# Fitting a minibinder to an acyl carrier protein

The starting design is a helical, 94-residue minibinder that rests mainly through its second and fourth helices against an acyl carrier protein from a Comamonadaceae bacterium. All structures and changes in binding described here are predicted, not measured.

Target: MHKETSPMAAPADPRDFIVQLLKEKGPVPEQNIGALNFLETGLIDSFALIKFIFRIEDAYGIAFSPEEMACREIHTVDGLAQLITTKRSAPAPGEEHTA

Starting design: PSAFEFFLEQYEKLIYIPGEASIAKMLYPFQQVMRSNASEKEKEIATKLLIDFLIIQKKLIGSKQFFIDNKNKMKELIDDAKLFDKIFDKVINN

Predicted starting complex, target first:
Amino acid sequence: MHKETSPMAAPADPRDFIVQLLKEKGPVPEQNIGALNFLETGLIDSFALIKFIFRIEDAYGIAFSPEEMACREIHTVDGLAQLITTKRSAPAPGEEHTA
Amino acid sequence: PSAFEFFLEQYEKLIYIPGEASIAKMLYPFQQVMRSNASEKEKEIATKLLIDFLIIQKKLIGSKQFFIDNKNKMKELIDDAKLFDKIFDKVINN
Repeated sequence: MHKETSPMAAPADPRDFIVQLLKEKGPVPEQNIGALNFLETGLIDSFALIKFIFRIEDAYGIAFSPEEMACREIHTVDGLAQLITTKRSAPAPGEEHTA
Repeated sequence: PSAFEFFLEQYEKLIYIPGEASIAKMLYPFQQVMRSNASEKEKEIATKLLIDFLIIQKKLIGSKQFFIDNKNKMKELIDDAKLFDKIFDKVINN
């Protein structure tokens, strides 16, 4: 199945995509993964976080605002998943990050 | 704020805070400027400011080796690999 117009090569559930990205870096705790702060626990470094953000923006066609980039939620599995879901429901991405 | 305004805000906030996190947090807005509809002049200014930022980071960290060890991780964040190599060379040699 090929879908040329959609970055949905990534899993439809953003949470699953985030977990997939984390697993590329190493073992991921199985318990309470939603609340896991993958930056503060050292599971990923700061460069890897920014690379994840770019991969997410490309996969879902979104752009995080400066305010969203500053939120602690972007460092947790559930928080980042919610930010993605919220961005996908909002007005066209170009309007939000060109302000 | 515009991508360029965001970049300037991050530059001012992070310029004297040494370390991996500051460098990563500065590379994100830089790349957003380069992907944006910013003018060529703004992209030139952002490039010069990033070089200055990284030279100051190198001085504060006190380690050229830190930059060499992390070169590939930084390069992966920038679309224009030739531009990154020019920036990196200026940082290492100054």

Binder residues I23, A24, L27, N70, M74 and L77 surround target F47, while binder Y28 lies against target I50, I53, F54 and M69. Around this hydrophobic patch, binder K73, E76 and R35 form salt bridges with target D45, K51 and D58, respectively. Each candidate adds substitutions to the working design, the best so far.

## 1. K25L/Q32K

How is K25L/Q32K expected to compare with the starting design?

Binding is likely improved, and both substitutions are kept. On helix 2, Q32 hydrogen-bonds to target E57; the positive K32 forms a salt bridge instead and also lies against target F54. L25 grazes target I50, where K25 has no lasting contact. This candidate alone cannot divide the credit.

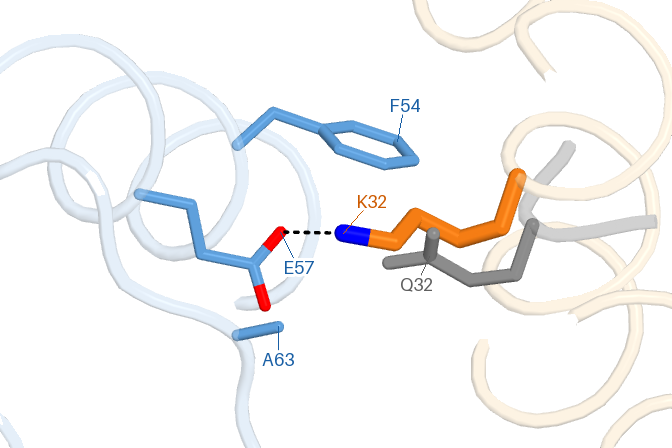
Q32K beside target F54, E57 and A63, with the old side chain gray, the new one orange and target residues blue. In every panel, a dashed line is a polar contact in that particular model; the discussion ignores those that don't recur across predictions.

## 2. F6Y

Does F6Y favour or disfavour binding?

It is predicted to favour binding, and joins the working design. Both rings reach from helix 1 to target P66, so the contacts do not explain the benefit of the added hydroxyl.

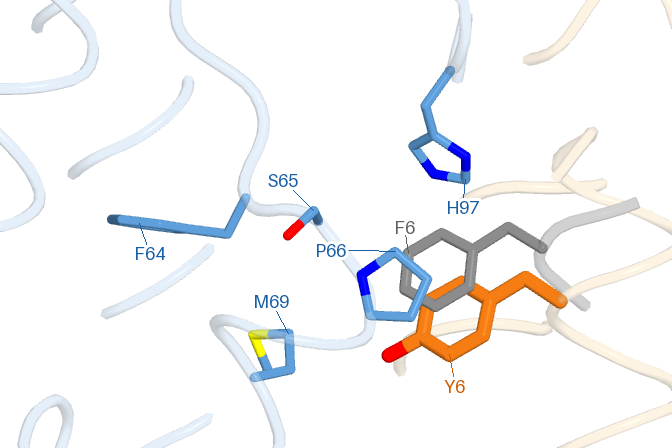
F6Y near target F64, S65, P66 and M69.

## 3. K32Q

Can the K32Q variant out-bind the working design?

No, it is predicted to fall far short, so K32 stays. Its salt bridge with target E57 reverts to a hydrogen bond, while binder P1 and R35 lose their links to target P66 and D58. This lone reversal suggests that positive charge matters here.

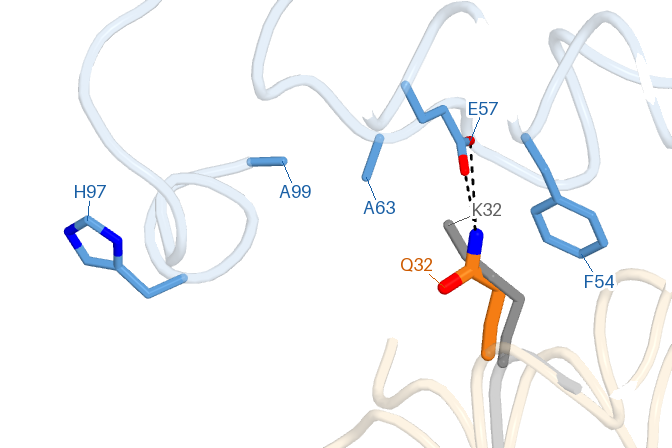
K32Q near target F54, E57 and A63.

## 4. Y6F/A24L

What is the expected outcome of Y6F/A24L?

Binding is likely much impaired, and the pair is dropped. Y6 touches target P66 and A24 nestles against target S46 and F47, but the variant has no reliable placement. Leucine may be too bulky, though undoing the helpful tyrosine could also contribute.

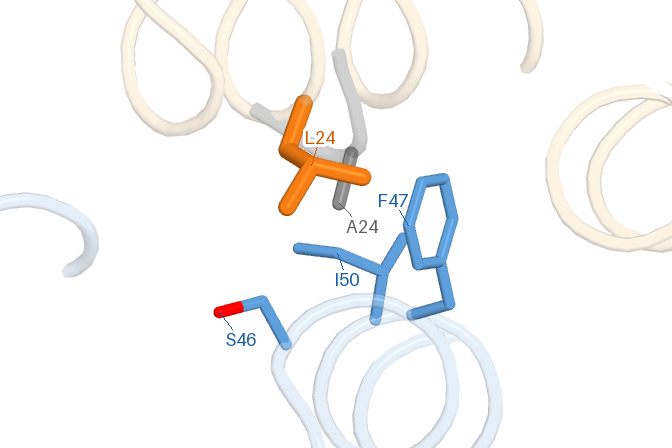
A24L beside target S46, F47 and I50.

## 5. P1Y/Q31V

Is P1Y/Q31V favourable or unfavourable for binding?

It is predicted to be unfavourable and is set aside. At the binder's N-terminus, P1 rests on target P66, whereas Y1 only brushes target H97. On helix 2, V31 touches target F54 as Q31 does. The lost proline contact may matter, but neither substitution is tested alone.

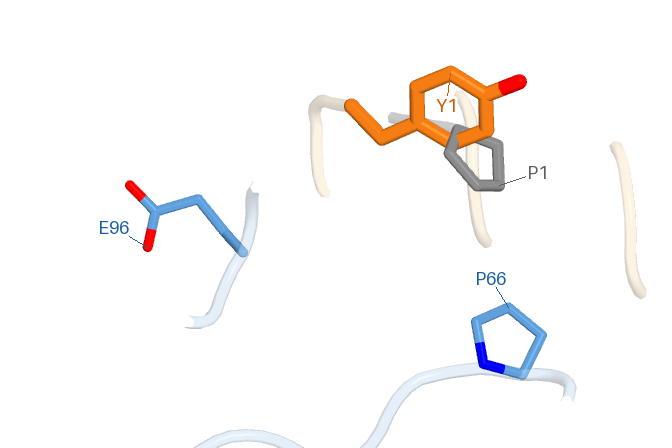
P1Y near target P66 and E96.

## 6. S36T/K73H

Can S36T/K73H bind better than the working design?

No, its modelled binding is far weaker, and neither substitution is kept. On helix 4, H73 still touches target F47 but lacks the salt bridge from K73 to target D45, plausibly because histidine is shorter and mostly neutral. Binder loop position 36 has no stable contact either way, making K73H the likelier cause.

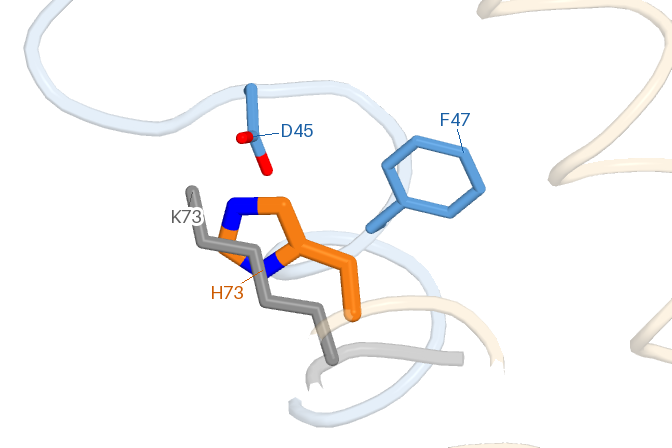
K73H beside target D45 and F47.

## 7. A24N/M74S

How is A24N/M74S expected to fare?

Binding is likely greatly impaired, so the working design stands. A24 and M74 both touch target F47, and the variant's position is too uncertain to assign new contacts. Polar side chains may suit that aromatic ring poorly, or asparagine may crowd the space alanine fits.

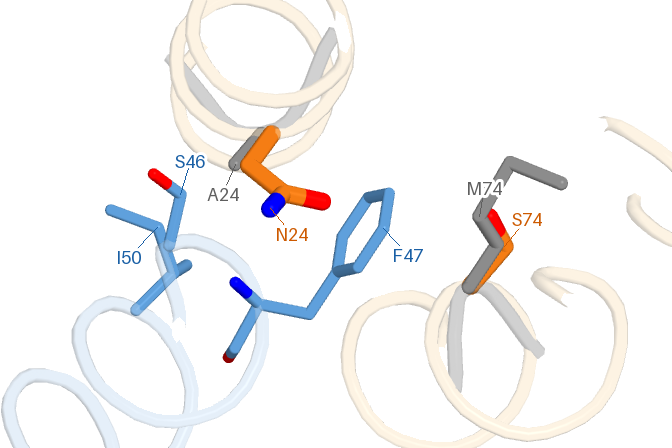
A24N/M74S laid onto the earlier design's pose, with target S46, F47 and I50.

## 8. Y28M/R35A

Does Y28M/R35A help or hinder binding?

It is predicted to hinder binding severely and is discarded. M28 retains target I50, F54 and M69, but loses I53 and the tyrosine's hydrogen bond to E57. A35 gives up arginine's contact with target F54 and its salt bridge to D58. Either substitution could be responsible.

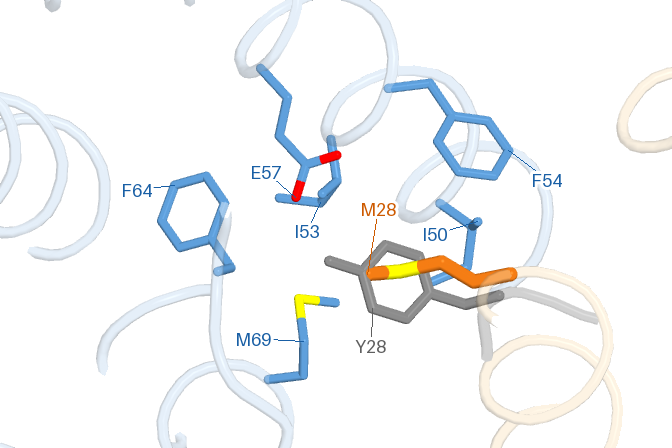
Y28M among target I50, I53, F54, E57 and M69.

## 9. Y6F/L77V

Can the Y6F/L77V variant out-bind the working design?

No, it falls far short in the prediction and is not kept. On helix 4, L77 spans target F47, I50, K51 and F54; the shorter valine reaches only the first two. That loss probably adds to the cost of returning to F6, which still touches target P66.

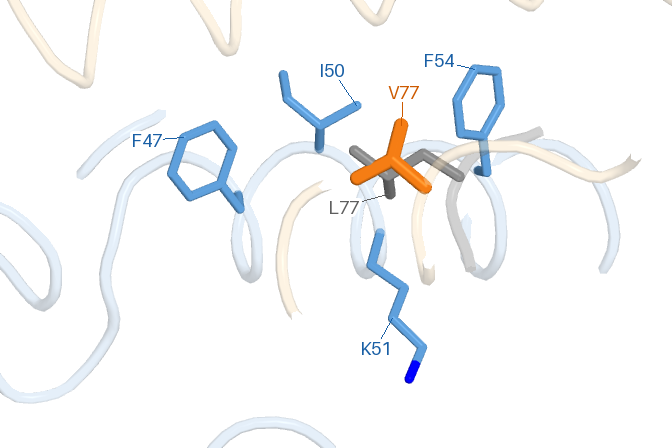
L77V beside target F47, I50, K51 and F54.

## 10. Q65E

What is Q65E expected to do to binding?

Binding is likely comparable, and Q65 stays. Neither side chain at this helix 4 position holds a target contact, which may be why the added charge is tolerated.

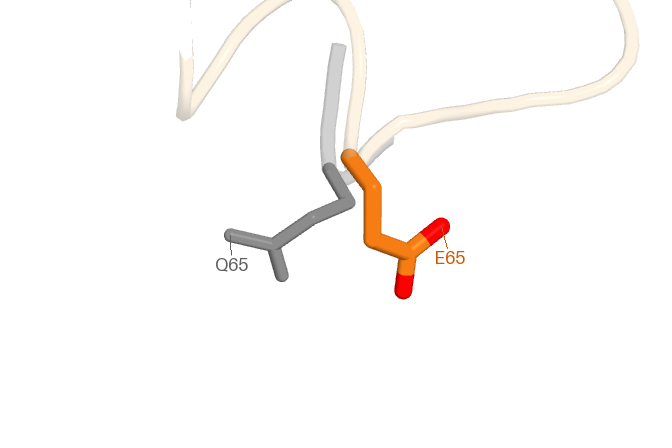
Q65E, with no target residue close enough to draw.

## 11. A3L

Does A3L favour or disfavour binding?

It is predicted to do neither and is not adopted. Neither alanine nor the larger leucine engages the target steadily from this spot on helix 1. Binder K32 picks up a contact with target F54, without evident benefit.

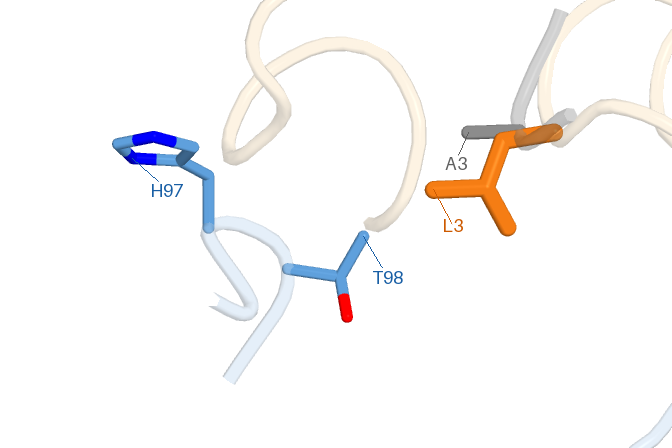
A3L near target H97 and T98.

## 12. Y6T/P29H

Can Y6T/P29H bind better than the working design?

Yes, the prediction is that it can, and both substitutions carry forward. T6 keeps the tyrosine's contact with target P66, and H29 now meets that residue too, where P29 has no steady partner. Binder L25 and L27 gain contacts with target M69 and F47, while binder P1 leaves target P66 and R35 loses its bridge to target D58. The added packing may outweigh those losses, though neither substitution can be credited alone.

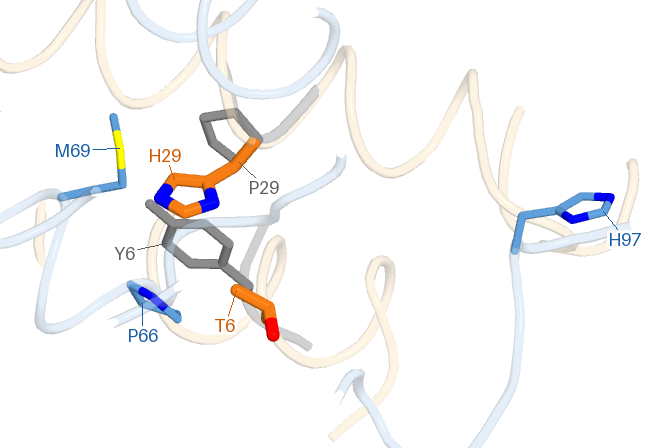
Y6T/P29H near target P66, M69 and H97.

## 13. V33F/M34L

How is V33F/M34L expected to compare with the working design?

Binding is likely similar, and the pair is left out. Although both positions lie on helix 2, neither makes a lasting target contact before or after, so the new hydrophobic groups seem to go unused.

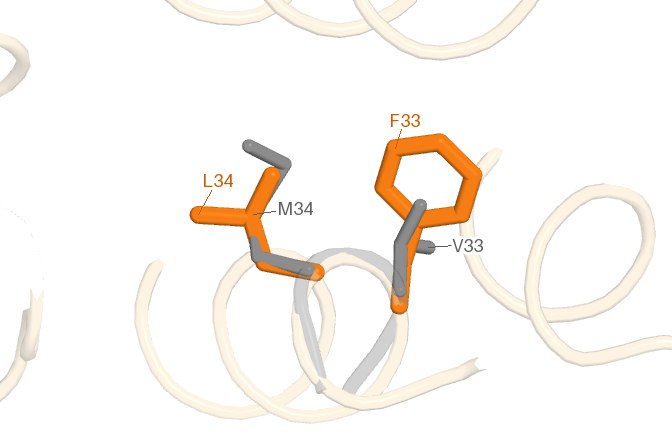
V33F/M34L, with no target residue near enough to show.

## 14. L25W/K32H

Does L25W/K32H work for or against binding?

It is predicted to work strongly against binding and is rejected. W25 adds target I50 to the leucine's contact with M69, but H32 offers target E57 a hydrogen bond in place of a salt bridge. Binder L27 and L77 also lose target F47. Lost charge fits the K32Q result, although tryptophan's bulk may contribute.

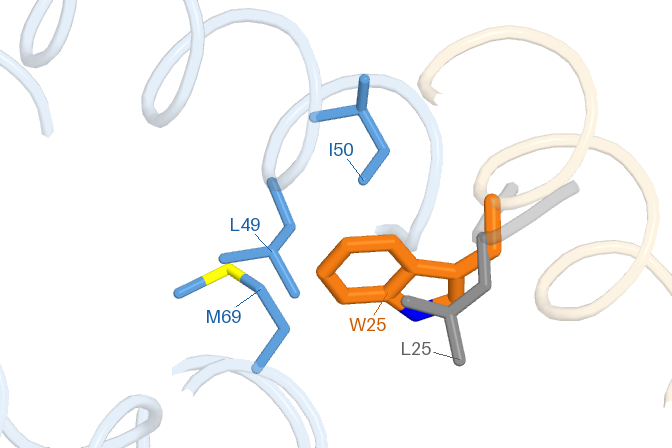
L25W beside target L49, I50 and M69.

## 15. K71R/K86E

Can the K71R/K86E variant out-bind the working design?

No, a near tie is predicted, and both lysines remain. These positions on helices 4 and 5 have no steady target partner in either version, which probably explains why even a charge reversal matters little.

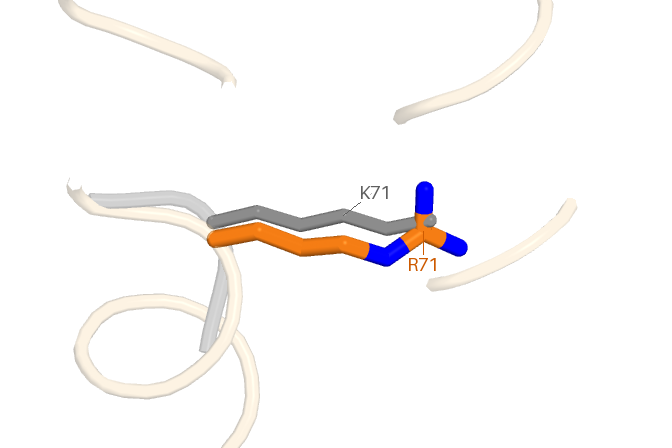
K71R, with no target residue within drawing range.

## 16. Y28I/E76V

What binding outcome is expected for Y28I/E76V?

Binding is likely far weaker, and the candidate is dropped. It removes the ring and hydroxyl that meet the target's hydrophobic patch and E57, along with the acid that pairs with target K51. No dependable pose emerges, so the new contacts and each substitution's share are unknown.

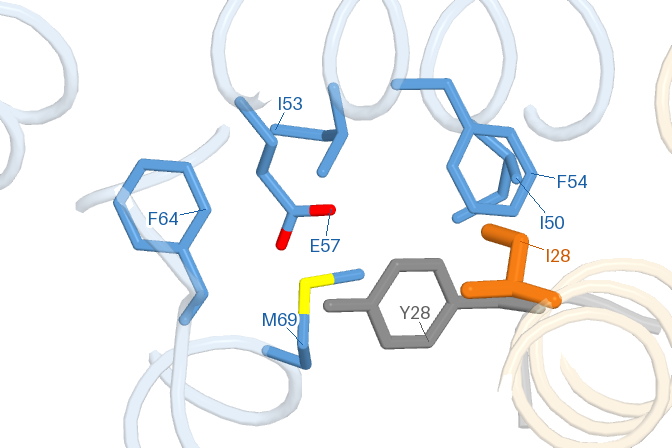
Y28I laid onto the earlier design's pose, with target I50, I53, F54, E57 and M69.

## 17. Y28L/K32H

Does Y28L/K32H favour or disfavour binding?

It is predicted to disfavour binding heavily and is not kept. L28 preserves contacts with target I50, I53, F54 and M69, but cannot hydrogen-bond to target E57. H32 reduces the salt bridge with that same glutamate to a hydrogen bond, and binder L27 and L77 lose target F47. A weaker hold on E57 is a plausible cause, though the two substitutions are not separated.

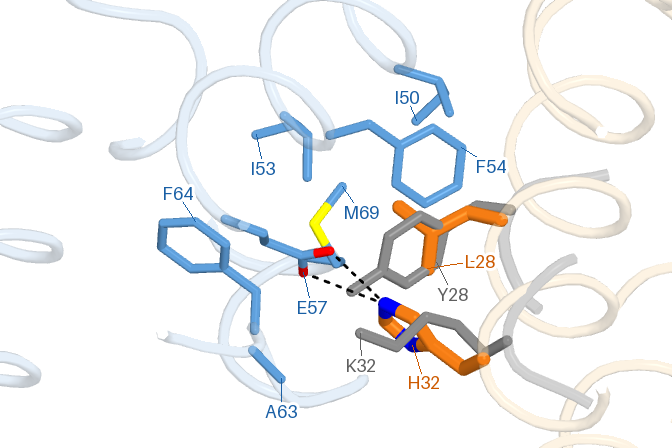
Y28L/K32H among target I50, I53, F54, E57 and M69.

## What does this target want from a binder?

The best design is candidate 12, which carries F6T/K25L/P29H/Q32K relative to the start. It is predicted to bind far better than the starting design, with a confidently modelled interface.

Final design: PSAFETFLEQYEKLIYIPGEASIALMLYHFQKVMRSNASEKEKEIATKLLIDFLIIQKKLIGSKQFFIDNKNKMKELIDDAKLFDKIFDKVINN

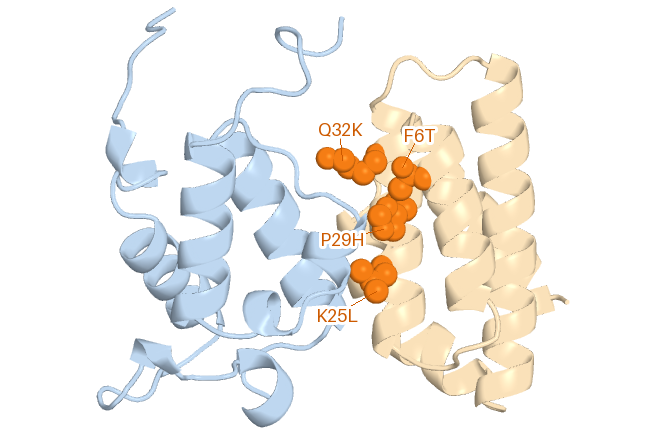
The final complex, with the target pale blue, the binder pale orange and side chains that differ from the start as orange spheres.

The predictions favour a hydrophobic centre edged with complementary charges. Binder A24, Y28, M74 and L77 cover the target's F47, I50 and F54. The apparent preferences are a small side chain at 24, a hydrogen-bonding aromatic at 28, and nonpolar side chains with enough reach at 74 and 77, all inferred from paired substitutions.

At the edge, the clearest preference is for a positive lysine at binder position 32, facing target E57. Binder K73 and E76 also appear worth keeping opposite target D45 and K51. Binder T6 and H29 together suit target P66, with binder L25 against target M69.

The predictions argue against crowding position 24, shortening the central hydrophobic side chains, replacing Y28 or neutralising those three charged binder residues. Substitutions confined to positions without target contacts offer little expected gain.